# Refining a minibinder against a bacterial riboflavin-specific deaminase

The target is a bacterial riboflavin-specific deaminase, or possibly one domain of it.

Target sequence: MTRDELEHFMREALQEGRRAYPACAPNPPVGCVIVRDGAIIARGYTQPPFEHHAEPMALAAVEGSLEDAVMFVTLEPCSFHQKTPSCAREIIRRRVGALHAAMLDPHPRNRGAGIEMLRAADVVTSVGLGSAEARRDLEPHLWRPTD

Its binding site spans a loop (S79 to P85), a helix bearing R89 and I92 with R95 just beyond, and a helix running through E116 to A121, followed by D122. The binder is a 94-residue miniprotein that meets this surface with two helices.

Starting binder: NNFANMSPRNQAIYLKAKRRKKKVRKRMERQVAKLDKKVAKLKKKLAKAKKAGDQKGINRTEDQIKKVMSKIDAAYANMVAQVVPIEQEAAAQM

In silico complex, binder last:
């Protein structure tokens, strides 16, 4: 996949995330696309509270193993559960071959742990693609230090 | 993927590490499969408690699900803790 293709698909994920706000509040407006053979095969974005995050929404739209697919997501997948399984767990379970995250999740319980979990399960990972735009879209909705 | 460009020695080191990591991951997956079955049973119990309006049963069962989900998170964290040294050893040999 060329640099231009990588940038294109991350922009597509950013566009999906922009569909999430304001209905997703207080959750961050994350976007996600799944790509196979140069084509987007699934899309997702943060649903209203107590519904799907971006990644589970995209994963639910496709069946079977995703070992030849690449996921683009605007924020690092969660490494820990809340009421539903963590997104990083679901990405591993579905055998997603590679994942590009635009930025790390600054939350102290995640902060790289999601990427580390994926990498340890042999998911090819990168962080930083489209980070300036992702930060602008997401940062107002993300965890911040109190001080 | 740089595997085809590795020396035969480095390919062997890489494949050994990959087999070791796969064993760790499979052990974790077996543990998680048992925990997933427990969550599924507890979700059925929760649905029955909700249908009966049994608030104490709802609260108790929700707490049990939360504890099992935390054990699943711990199983993944333990897999990461076991895989990292395997990767470090292989990298040091290449």

All structures and effects on binding described here come from computation, not experiment. Each round edits the baseline, the best design so far, and is ranked against it. Edited positions always belong to the binder.

## Along the two binder helices

Round 1 makes K67Q, and the design ranks about the same. Neither side chain at this helix 2 position keeps hold of the target, so the charge seems to matter little.

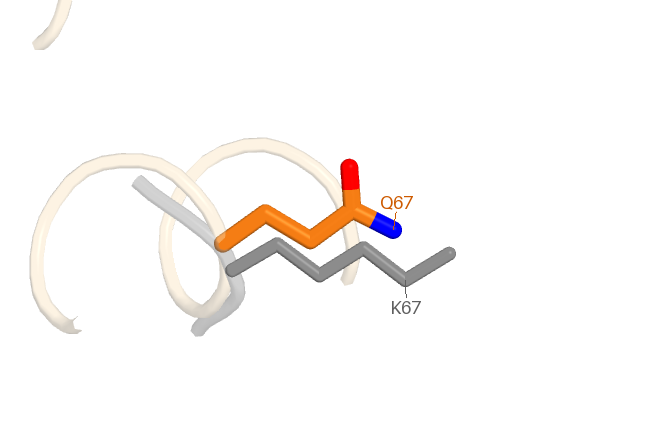
K67Q, with no target residue near enough to draw; close-ups show old side chains in gray, new ones in orange and target residues in blue. These views use one predicted model apiece and draw its polar contacts as dashes; the text goes by what most predictions agree on, which may be fewer bonds.

Round 2 combines K21V+I72L+E87Y and ranks far worse. K21 on helix 1 and E87 on helix 2 give up salt bridges to the target's D122 and R119, while the new leucine only grazes target R89. Y87 hydrogen-bonds to D122, but this apparently cannot offset the combined losses.

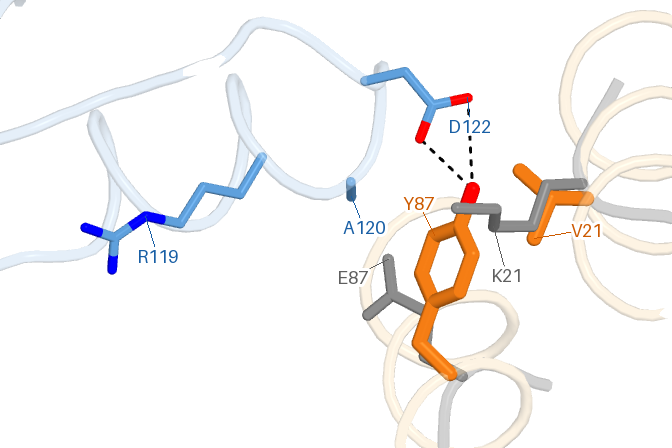
E87Y and K21V beside target R119, A120 and D122.

In round 3, R25E ranks far worse. The arginine rests against target A121 and hydrogen-bonds to its backbone, despite the nearby positive charge of target R95. The variant cannot be docked reliably, so any explanation is an inference: glutamate cannot donate that bond, and it may be repelled by target D122.

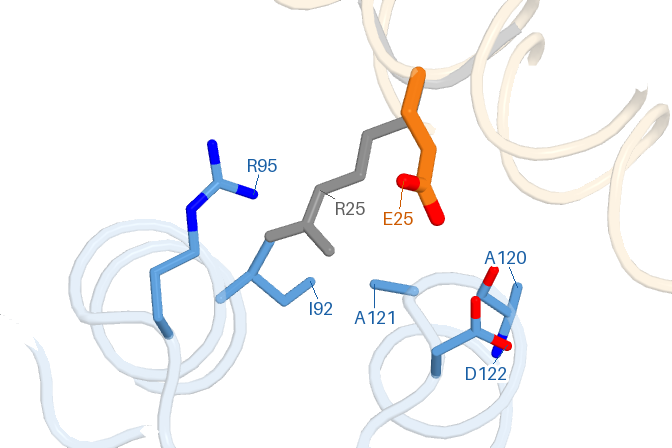
R25E laid onto the earlier pose, near target R95, A121 and D122.

Y76F+V83Y+E87D, in round 4, also ranks far worse. In the baseline, Y76 lies across target R89, I92 and M117, V83 meets A120, and E87 pairs with R119. The variant's placement is uncertain. A bulky ring at 83 or a shorter acid at 87 could be the trouble, but no edit can be singled out.

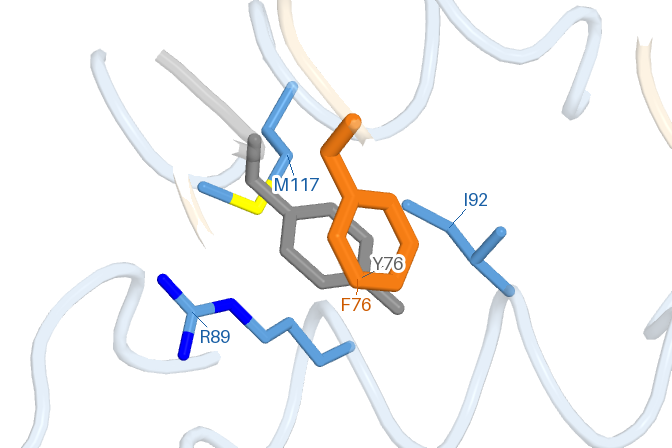
Y76F with target R89, I92 and M117.

Round 5 tries R25K+I72V+V80A, which ranks far worse and again yields no trustworthy binding geometry. I72 normally leans on target R89, and V80 on E116, M117 and A120. Shrinking both may leave too little nonpolar surface, though the change at 25 clouds that reading.

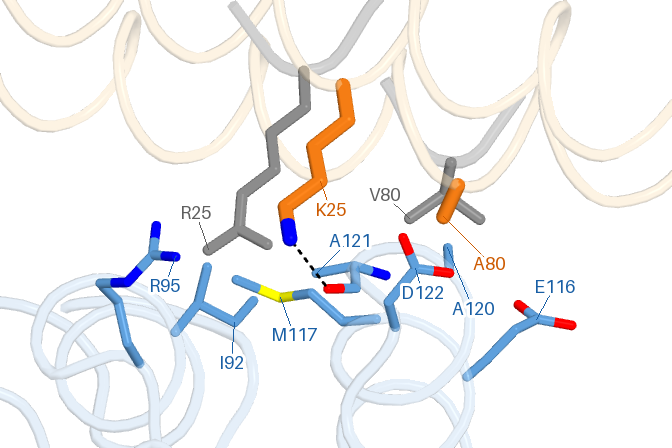
R25K and V80A near target R95, E116, M117, A120 and A121.

## The loop around target H81

With M69S in round 6, the ranking is essentially unchanged. Methionine covers target H81, T84 and P85, whereas serine contacts only H81 and hydrogen-bonds to it. Binder D73 meanwhile loses its bond to the H81 side chain. The gains and losses seem to cancel, and M69 stays.

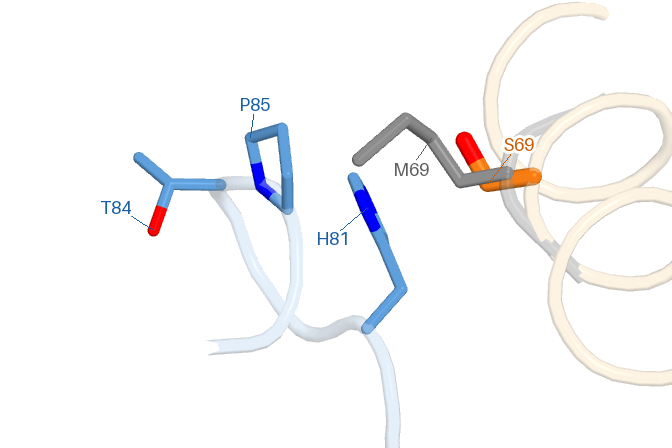
M69S against target H81, T84 and P85.

Round 7 introduces K66D, which ranks better. The lysine only brushes target H81, while aspartate forms a hydrogen bond with it. A short carboxylate is a good acceptor for a histidine NH, which probably explains the predicted gain. K66D joins the baseline.

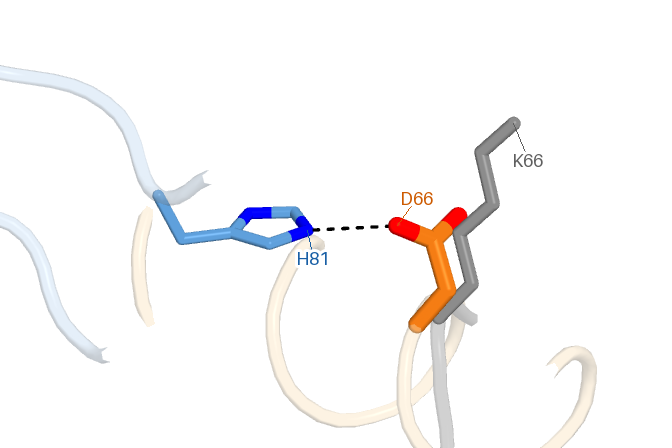
K66D beside target H81.

D73L, the edit in round 8, ranks far worse. The aspartate nestles against target F80 and H81 and hydrogen-bonds to both the backbone and side chain of H81. Leucine still touches H81 but cannot make these bonds, and the bond from binder D66 disappears too. Similar bulk seems no substitute for polar chemistry here.

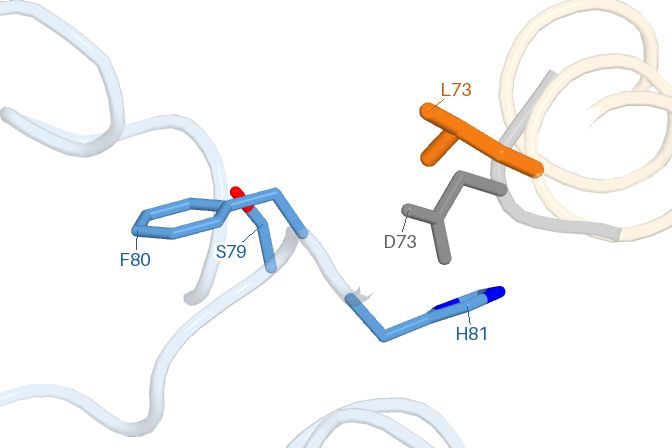
D73L facing target S79, F80 and H81.

Round 9 makes S70T+D73L+Y76D and ranks far worse. Position 70 stays marginal, and L73 merely skims the loop. D76 forms a salt bridge with target R89 and keeps M117, but gives up I92. Binder V32 now meets R89, while D36 loses its bridge to that arginine and R25 and D66 lose their hydrogen bonds. Since D73L is damaging alone, the effect of Y76D remains unclear.

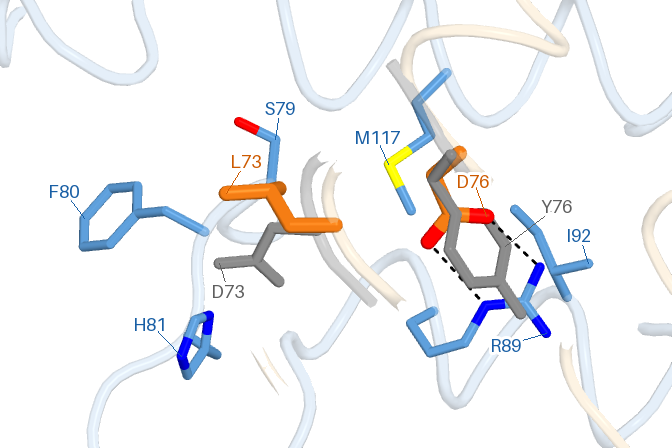
D73L and Y76D with target F80, H81, R89, I92 and M117.

## The middle of the site and its flanks

Round 10 tests I72L alone, and it ranks level with the baseline. Leucine lies against target R89 as isoleucine does, while binder R25 shifts its hydrogen bond from the A121 backbone to that of A120. Either side chain appears to serve, suggesting that round 2 suffered from its other edits or their combination. The baseline keeps I72.

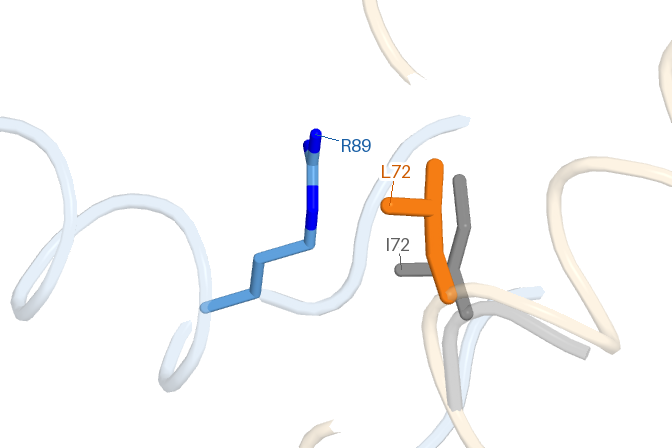
I72L next to target R89.

For S70D in round 11, the rank is again about the same. Aspartate makes fuller contact with target H81 than serine does, but adds no hydrogen bond. Simply placing another acid near the histidine seems insufficient, and the edit is not kept.

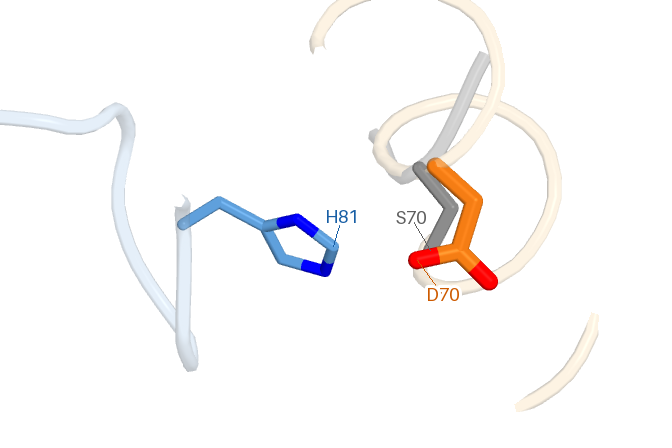
S70D beside target H81.

Round 12 joins K21V+Y76F+V84I, and the result ranks worse. F76 preserves the tyrosine's contacts with target R89, I92 and M117, and position 84 stays peripheral. K21, which in this baseline only grazes target D122, becomes a valine that skims A120, while binder K18 picks up a salt bridge to D122. These contacts do not clearly explain the drop.

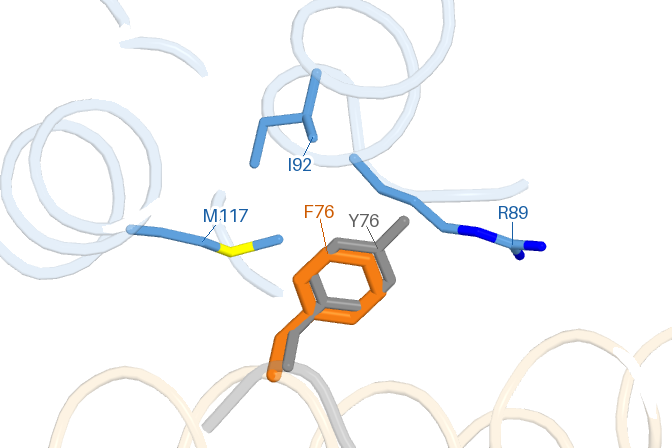
Y76F across target R89, I92 and M117.

## Around target A121 and D122

In round 13, R25K on its own ranks on a par with the baseline, which retains R25. Lysine keeps both the contact with target A121 and the bond to its backbone. Together with R25E, this suggests that the position needs a long, positive hydrogen-bond donor. It also shifts suspicion in round 5 toward the smaller side chains at 72 and 80.

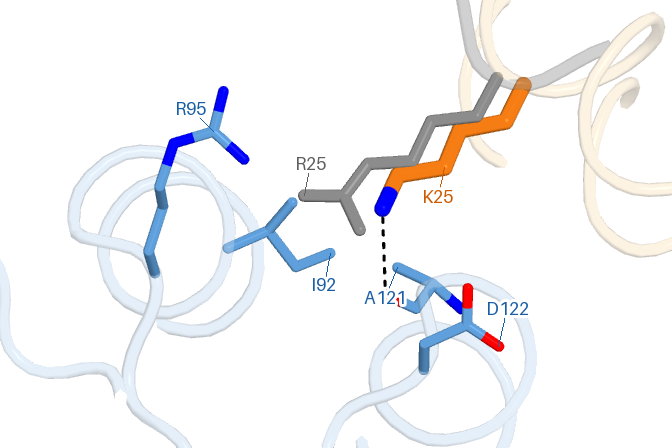
R25K near target I92, R95, A121 and D122.

Round 14 brings K21R+V84R+E87T, and the design ranks better. R21 forms a salt bridge with target D122, and R84 bridges to target E116, which valine scarcely reached. T87 abandons the bridge to R119, and binder M79 loses touch with A120. Long, positive side chains plausibly suit the acids at either end of this target helix, though the credit belongs to the set. All three edits enter the baseline.

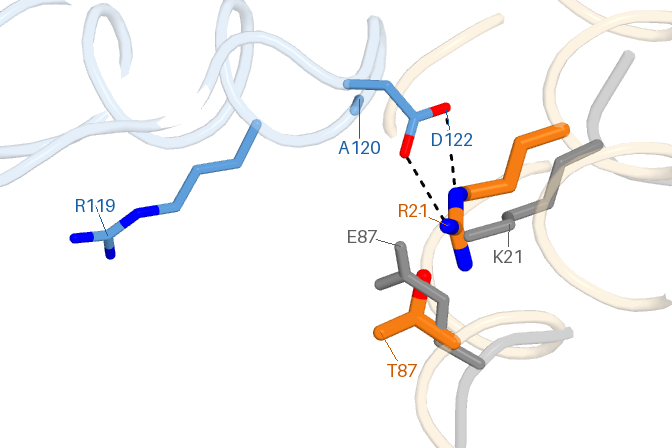
K21R and E87T near target R119, A120 and D122.

R25K+E29P+M69L ranks worse in round 15. K25 holds A121 and adds a salt bridge to target D122, and L69 keeps the methionine's loop contacts while adding target K83. Binder M79 takes over from V80 against A120. Proline removes E29's salt bridge with target R95 and tends to disrupt helices, making it the likeliest cause, though it is not tested alone.

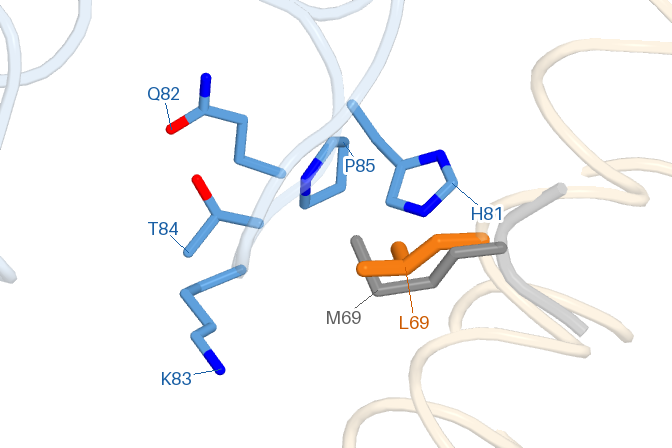
M69L against the target loop from H81 to P85.

Round 16 makes R21A, which ranks worse. Alanine cannot reach the target, so the salt bridge to D122 goes. Binder K18 steps in to pair with D122, and M79 again replaces V80 at A120, yet the rank still falls. This supports a contribution from R21 to predicted binding.

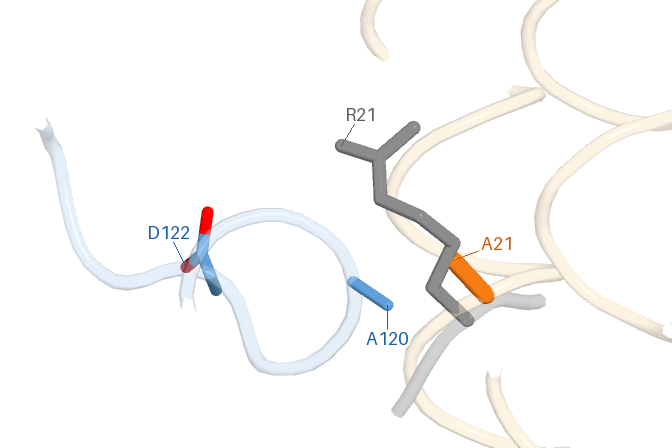
R21A near target A120 and D122.

## Target R95 and H81

In round 17, K18H+E29D+D66Y ranks far worse. Position 18 remains at the fringe of target D122, and binder M79 gains contact with A120. The shorter D29 fails to reach target R95, and Y66 rests against H81 without the aspartate's hydrogen bond. Losing these polar links probably drives the decline, but their shares cannot be separated.

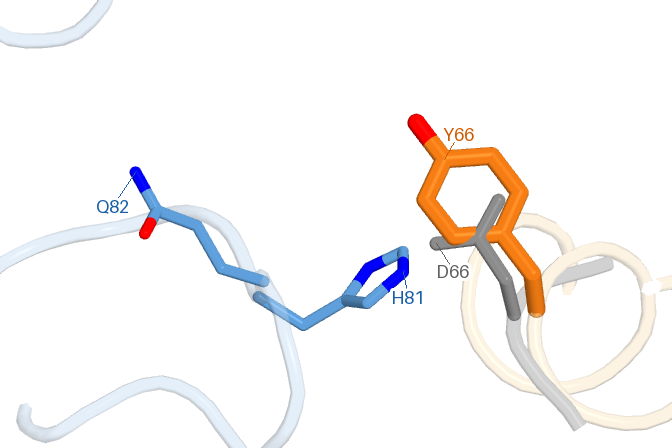
D66Y beside target H81 and Q82.

## What this target wants from a binder

The best design is the baseline from round 14, carrying K21R+K66D+V84R+E87T. It ranks far better than the starting binder, and its interface is predicted with confidence.

Final binder: NNFANMSPRNQAIYLKAKRRRKKVRKRMERQVAKLDKKVAKLKKKLAKAKKAGDQKGINRTEDQIDKVMSKIDAAYANMVAQVRPITQEAAAQM

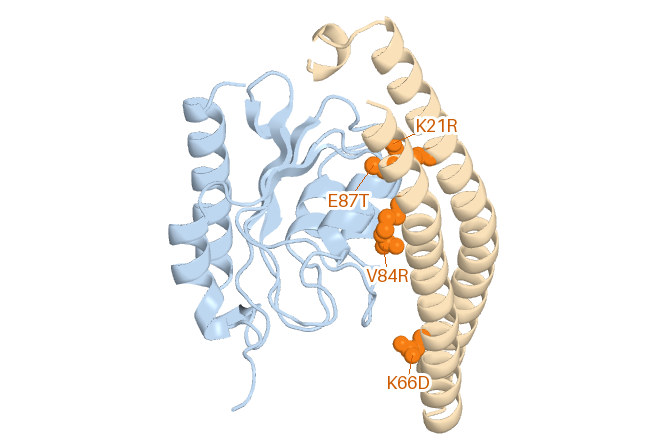
The final complex, with the target in pale blue, the binder in pale orange and side chains that differ from the start as orange spheres.

At the target's H81 loop, the predictions favor short hydrogen-bond acceptors, with aspartate at binder positions 66 and 73. Position 69 accepts methionine or serine, and 67 and 70 tolerate the edits tried.

In the middle, they favor keeping nonpolar cover over target R89, I92, M117 and A120. That means isoleucine or leucine at 72, an aromatic ring at 76 and valines at 80 and 83, although the last three positions are only ever edited in combinations.

Around that core, the modelled interface matches charges. Binder R21 pairs with target D122 and R84 with E116, while E29 and D36 pair with R95 and R89. Position 25 wants arginine or lysine to bond with the A121 backbone.

The predictions argue most directly against an acid at 25, leucine at 73 and alanine at 21. Combined edits also caution against valine at 21, proline or a shorter acid at 29, tyrosine at 66 or 83, and shrinking 72 and 80 together.